Interviewer: The target is a DUF1428 domain-containing protein from Bacillales.

Target sequence: MYLEIYLYPVLEENKEQFLKINREAERIYKEYGAIESKTFTAASIQPEYGCSGMVSAVELHESEILMLEINRYHNKDHHSQVLEKVDNDEQIEKLYNQMTKVIDVSRTVRGEFK

Starting minibinder: MTLLIFAKSGLLPLFRRTLRAVIALREAGDREGARRVIERAYRRVYRQAEREGDYRAADAFWNYFMDRL

Designer: All structures and effects discussed here are computed, and none is measured in an experiment.

Interviewer: The first candidate carries L19V+Y64E, in the binder's second and fourth helices. How does it fare?

Designer: Computed binding goes down sharply. In the starting design, Leu19 rests against target Asp87 and Asn88, and Tyr64 hydrogen-bonds to that same aspartate. The candidate has no reliable pose to inspect, but valine has less reach, and glutamate could put a negative charge beside Asp87. The starting design remains the incumbent.

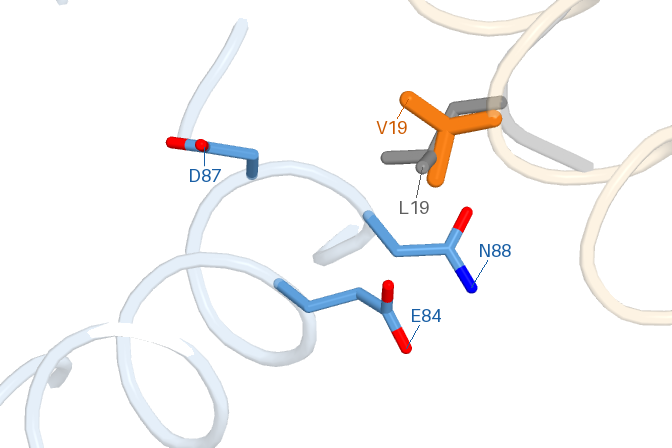
L19V overlaid on the starting pose near target Glu84, Asp87 and Asn88, with the old side chain gray, the new one orange and target residues blue. Dashes in these pictures mark polar contacts in a single prediction; the description keeps to bonds found in a majority of the models.

Interviewer: What about K8E+R16Q, in the first and second helices?

Designer: The predicted effect is positive. Lys8 only grazes the target, whereas Glu8 packs against target Val105 and hydrogen-bonds to its backbone, despite the like charge of target Asp104 nearby. Gln16 gives up arginine's salt bridges to target Glu90 and Glu93 but keeps backbone bonds to Asp87 and Asp89. The new bond at position 8 may outweigh those losses, though neither substitution is isolated. This becomes the incumbent.

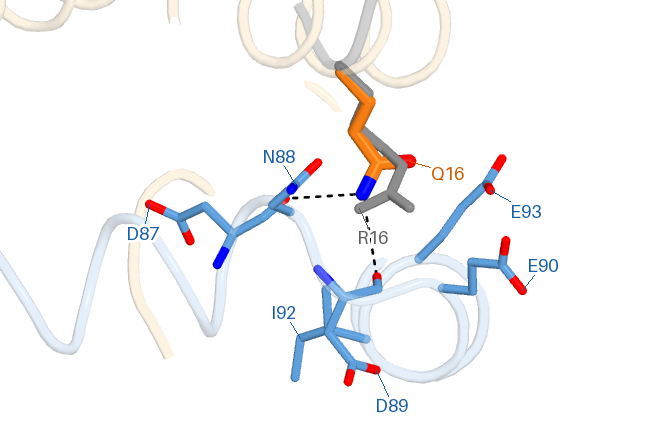
R16Q beside target Asp87, Asp89, Glu90 and Glu93.

Interviewer: And F15Y+Q16E, neighbors in the second helix?

Designer: That pair is expected to hurt badly, and no dependable pose emerges. Phe15 only skims target Asp87, while Gln16 bonds to the target backbone. Glutamate lacks glutamine's hydrogen-bond donor and would face an acidic patch, a plausible cause, although the added hydroxyl at position 15 could contribute.

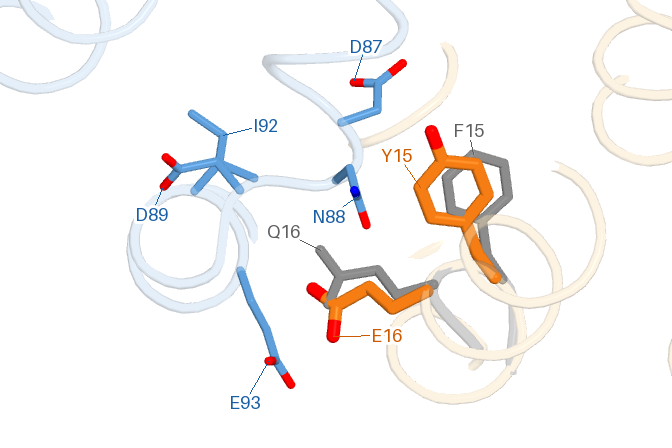
Q16E and F15Y overlaid on the incumbent's pose near target Asp87, Asp89 and Glu93.

Interviewer: What happens with E8M+F15L?

Designer: It is predicted to bind far more weakly. Met8 lies against target Thr100 and Val105 but loses the backbone hydrogen bond, and Leu15 makes no lasting target contact. Binder Met1 also slips off target Ala25. Nonpolar packing seems a poor replacement for Glu8's bond.

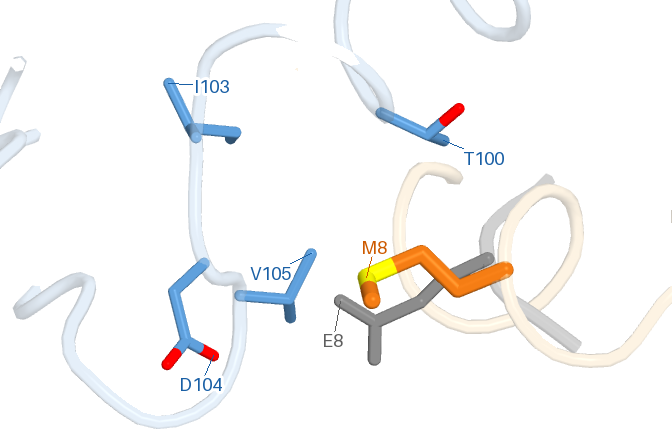
E8M beside target Thr100, Asp104 and Val105.

Interviewer: Next is E52T+F61L, in the third and fourth helices.

Designer: Computed binding goes up, and this is the new incumbent. Neither position holds a steady target contact before or after, so direct contacts don't explain it. Elsewhere, binder Leu3 gains a backbone hydrogen bond to target Tyr96, Leu4 reaches target Tyr8, and Met1 trades target Asn22 for Leu95, while Arg20 loses a bond to target Asn88. The binder may be settling a little differently.

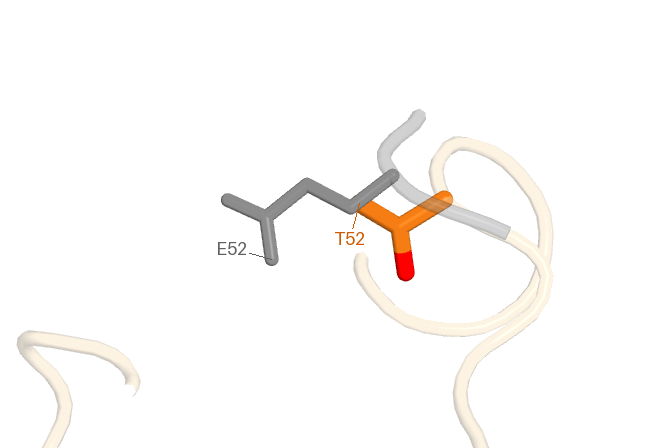
E52T, with no target residue close enough to be drawn.

Interviewer: How about I5N+E8F, both in the first helix?

Designer: The predicted effect is strongly negative. Ile5 packs against target Val105, which the polar Asn5 hardly reaches. Phe8 spreads over target Thr100, Ile103, Asp104 and Val105, yet its ring cannot make glutamate's hydrogen bond. Touching more residues apparently doesn't make up for these losses.

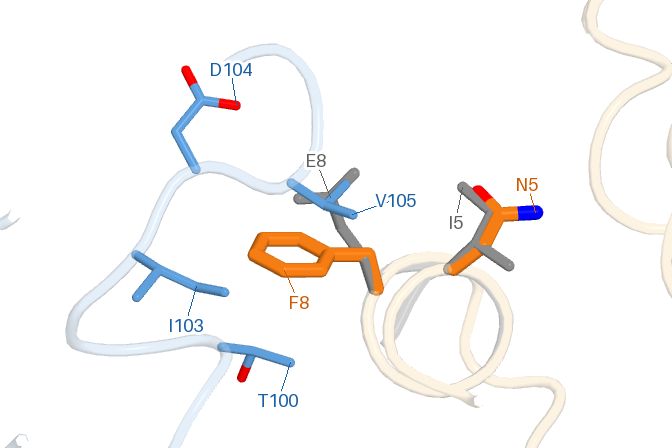
E8F and I5N near target Thr100, Ile103, Asp104 and Val105.

Interviewer: And E8D+R68Q, at opposite ends of the chain?

Designer: Computed binding goes down steeply, with no trustworthy pose. In the incumbent's fourth helix, Arg68 forms a salt bridge with target Glu84 and bonds to the backbone of Ser80. Neutral glutamine cannot form that bridge. Aspartate keeps Glu8's charge but may be too short to reach the target's Val105 backbone.

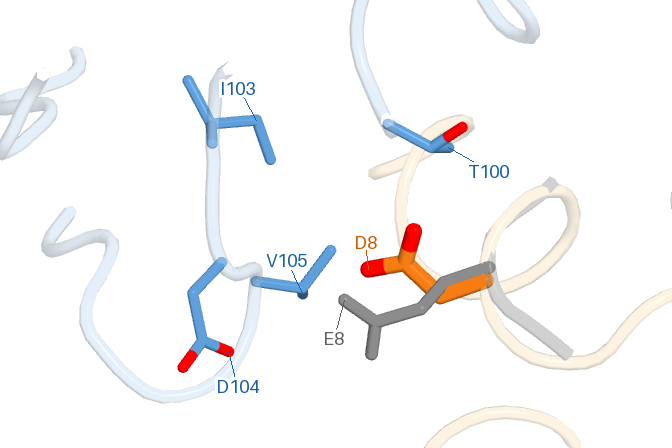
E8D overlaid on the incumbent's pose near target Asp104 and Val105.

Interviewer: What does I5V+Q16M do?

Designer: Predicted binding is essentially unchanged, so the incumbent stays. The shorter Val5 only brushes target Val105. Met16 exchanges glutamine's bond to the target's Asp87 backbone for packing against Glu93 and Tyr96. Gains and losses may cancel, or each may matter little.

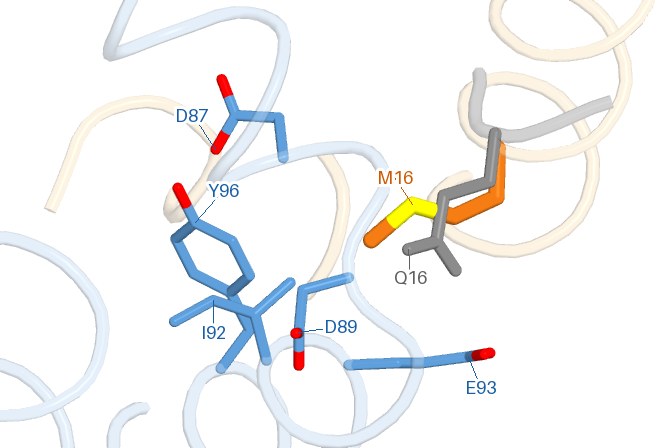
Q16M beside target Asp87, Glu93 and Tyr96.

Interviewer: Then M1F+Q16R, which alters the N-terminal loop and restores the original arginine?

Designer: This candidate is predicted to bind more tightly and takes over as the incumbent. Phe1 keeps methionine's packing against target Ala25, Leu95, Tyr96 and Met99, and adds Ile21. Its backbone still bonds to target Glu69, with Tyr6 and Tyr29 replacing Tyr8 as partners. Arg16 regains the salt bridge to target Glu93 and bonds to the backbone at both Asp87 and Asp89. A ring in a largely hydrophobic pocket and a positive charge on an acidic patch both make sense, so they may share the credit.

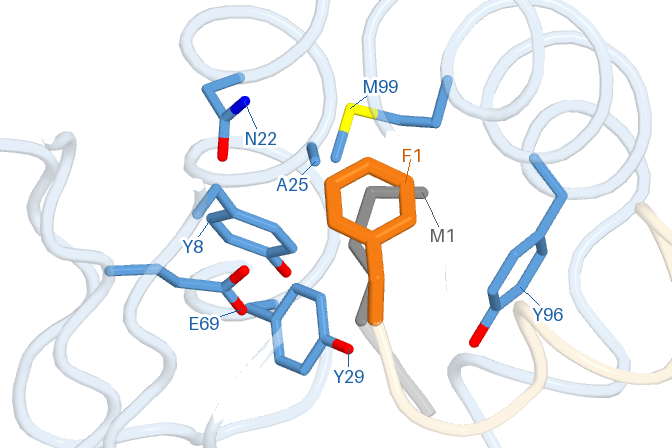
M1F among target Ala25, Tyr29, Glu69, Tyr96 and Met99.

Interviewer: What comes of L4Q+R68Y?

Designer: It is expected to hurt a great deal, and its pose is too uncertain to read. Leu4, in the first helix, nestles among target Tyr8, Tyr96, Met99 and Ile103, where a polar amide is probably unwelcome. Tyrosine at 68 also removes the charge that pairs with target Glu84.

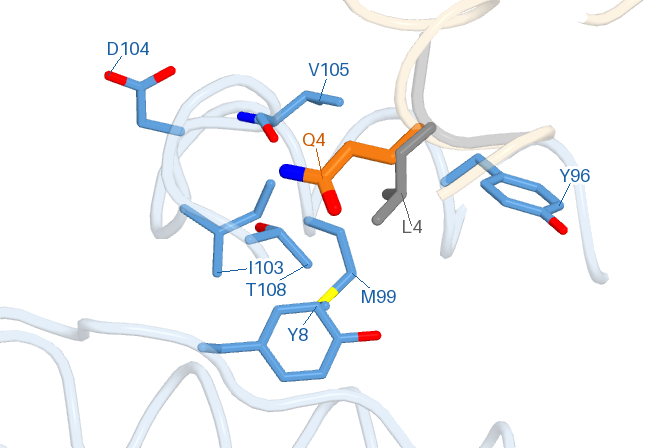
L4Q overlaid on the incumbent's pose near target Tyr8, Tyr96, Met99 and Ile103.

Interviewer: And F1Y+L3K, both in the N-terminal loop?

Designer: The predicted effect is negative, and large. Tyr1 hydrogen-bonds to target Asn22 but loses Ile21 and Leu95. Lys3 gains a salt bridge to target Asp87, yet the backbone bonds from binder positions 2 and 3 to target Tyr96 disappear, as do Arg16's bonds to the target backbone. The new polar contacts seem to come at the cost of the loop's fit.

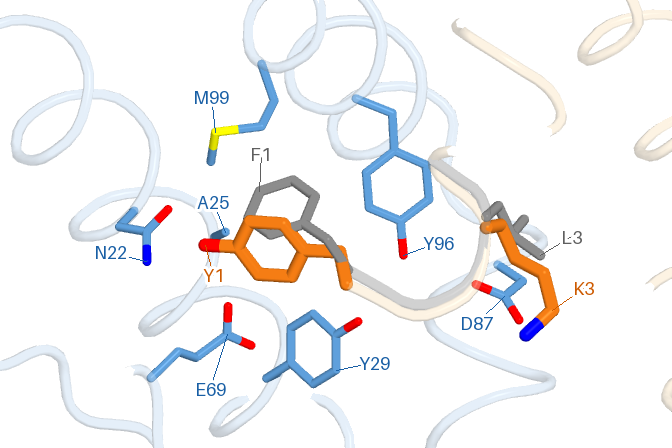
F1Y and L3K near target Asn22, Glu69, Asp87 and Tyr96.

Interviewer: How does E8M+R16N compare?

Designer: Computed binding goes down. Met8 again offers packing without the bond to target Val105. Asn16 hydrogen-bonds to target Glu93 but has neither arginine's salt bridge nor its bonds to the Asp87 and Asp89 backbone, presumably because it is neutral and short.

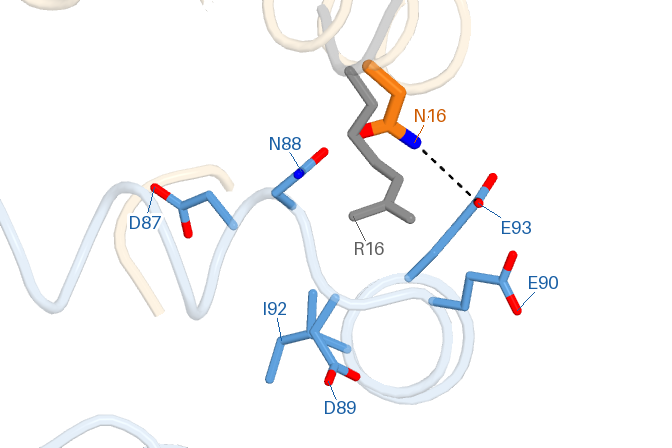
R16N beside target Asp87, Asp89 and Glu93.

Interviewer: What about L4F+R68K?

Designer: Much weaker binding is predicted. Phe4 keeps leucine's partners and adds target Val105, but binder Ile5 and Glu8 lose their packing and hydrogen bond, respectively, with that valine, so the ring may crowd its neighbors. Lys68 is still positive yet scarcely contacts target Ser80 or Glu84, suggesting that arginine's reach and broad guanidinium group matter too.

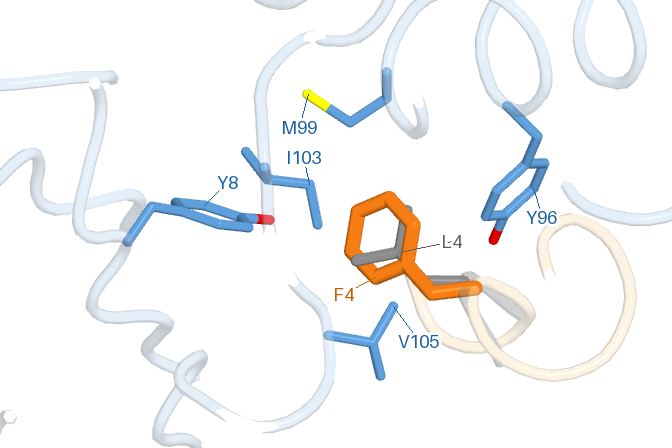
L4F among target Tyr8, Tyr96, Met99, Ile103 and Val105.

Interviewer: And I5N+L12M, in the first and second helices?

Designer: The pair is expected to hurt considerably. Met12 lies against target Glu93 and Tyr96 just as leucine does. Asn5 again pulls away from target Val105, and Glu8 loses its bond there. Valine at 5 also loosens that packing without a net penalty in its candidate, so asparagine's polarity or poor fit to a helix may matter more than the lost contact.

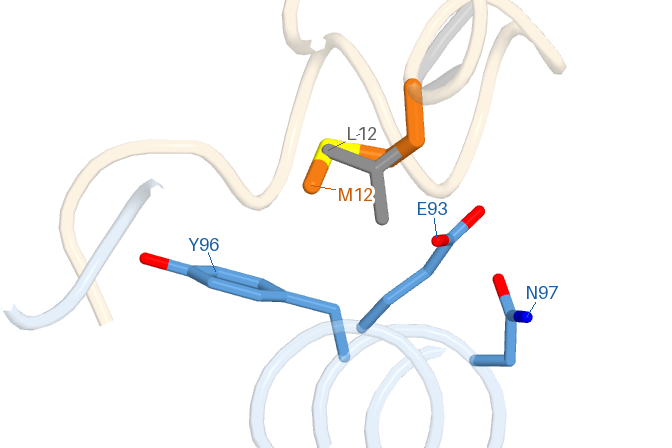
L12M beside target Glu93, Tyr96 and Asn97.

Interviewer: What is the result for F1M+R56M?

Designer: Computed binding goes down a long way. Met1 lacks phenylalanine's contacts with target Ile21 and Met99, and binder Leu4 loses target Ile103. Arg56, in the fourth helix, only skirts target Val105 and Ser106, and Met56 has no lasting contact. A less well filled pocket is a reasonable explanation, though the arginine may also count.

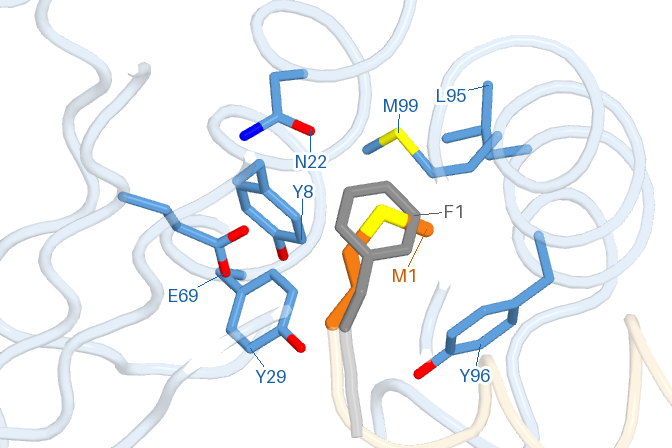
F1M among target Tyr8, Glu69, Leu95, Tyr96 and Met99.

Interviewer: And F1E+R20P?

Designer: The predicted effect is heavily negative, with no credible pose. Glutamate would bring a charge into Phe1's hydrophobic pocket, close to target Glu69. Arg20 has only a glancing contact with target Asn88, but proline there could disrupt the binder's second helix.

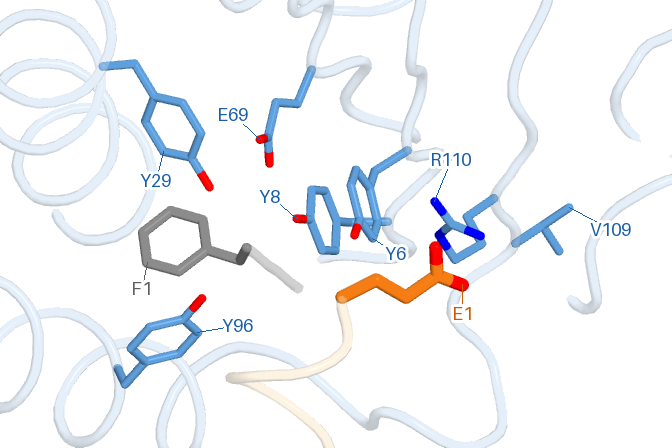
F1E overlaid on the incumbent's pose near target Tyr6, Tyr29, Glu69 and Tyr96.

Interviewer: How does A7T+R16H turn out?

Designer: It is predicted to bind much more weakly. In the first helix, Thr7 adds target Asn97 and Thr100 to alanine's contact with Tyr96. His16 keeps the bond to the target's Asp87 backbone but loses the Asp89 bond and the Glu93 salt bridge. Binder Thr2 and Ile5 also lose packing, so the branched threonine may be shifting this end of the chain.

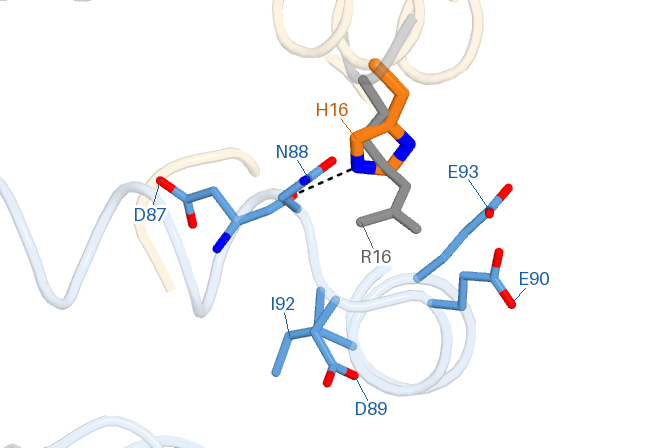
R16H beside target Asp87, Asp89 and Glu93.

Interviewer: What about F1W+R16D?

Designer: That is expected to hurt. Trp1 retains phenylalanine's packing partners and hydrogen-bonds to target Asn22 and Glu69, so it appears to fit. Asp16 loses all of arginine's bonds and sets a negative charge near target Glu93. Repulsion is the likelier culprit, but tryptophan is never tested alone.

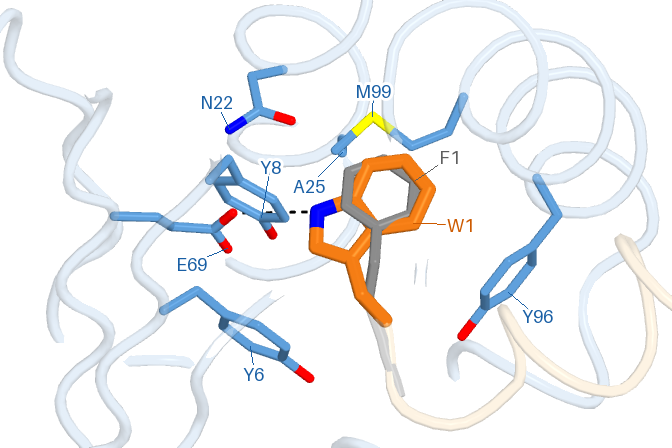
F1W among target Tyr6, Asn22, Glu69, Tyr96 and Met99.

Interviewer: Which design is best overall?

Designer: The incumbent from the ninth candidate, which differs from the start by M1F+K8E+E52T+F61L, with Arg16 restored. It is predicted to bind far more tightly than the start, and its interface is modelled with confidence.

Final sequence: FTLLIFAESGLLPLFRRTLRAVIALREAGDREGARRVIERAYRRVYRQAERTGDYRAADALWNYFMDRL

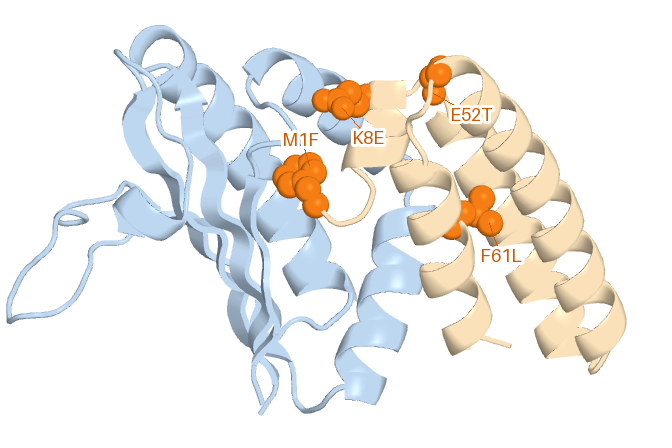
The whole final complex, with the target pale blue, the binder pale orange and side chains that differ from the start as orange spheres.

Interviewer: So what does this target want from a binder?

Designer: Since the substitutions come in pairs, each preference is an inference. The predictions favor a hydrophobic N-terminal anchor around target Tyr96 and Met99: phenylalanine at binder position 1, leucines at 3, 4 and 12, and a small alanine at 7. Beside target Val105, they favor a nonpolar residue at 5 and a glutamate at 8 that bonds to the backbone.

Along the target's acidic stretch, they favor Arg16 for Glu93 and the nearby backbone, though glutamine and methionine also appear workable there. Arg68 pairs with target Glu84, as does the untested Arg26, while Leu19 and Tyr64 meet target Asp87. Thr52 and Leu61 seem worth keeping for indirect reasons.

The predictions argue against acids at 1, 16 or 64, polar or bulkier side chains at 4, asparagine at 5, proline at 20, and replacing Arg68, even with lysine. They also discourage trading Glu8's hydrogen bond for extra packing.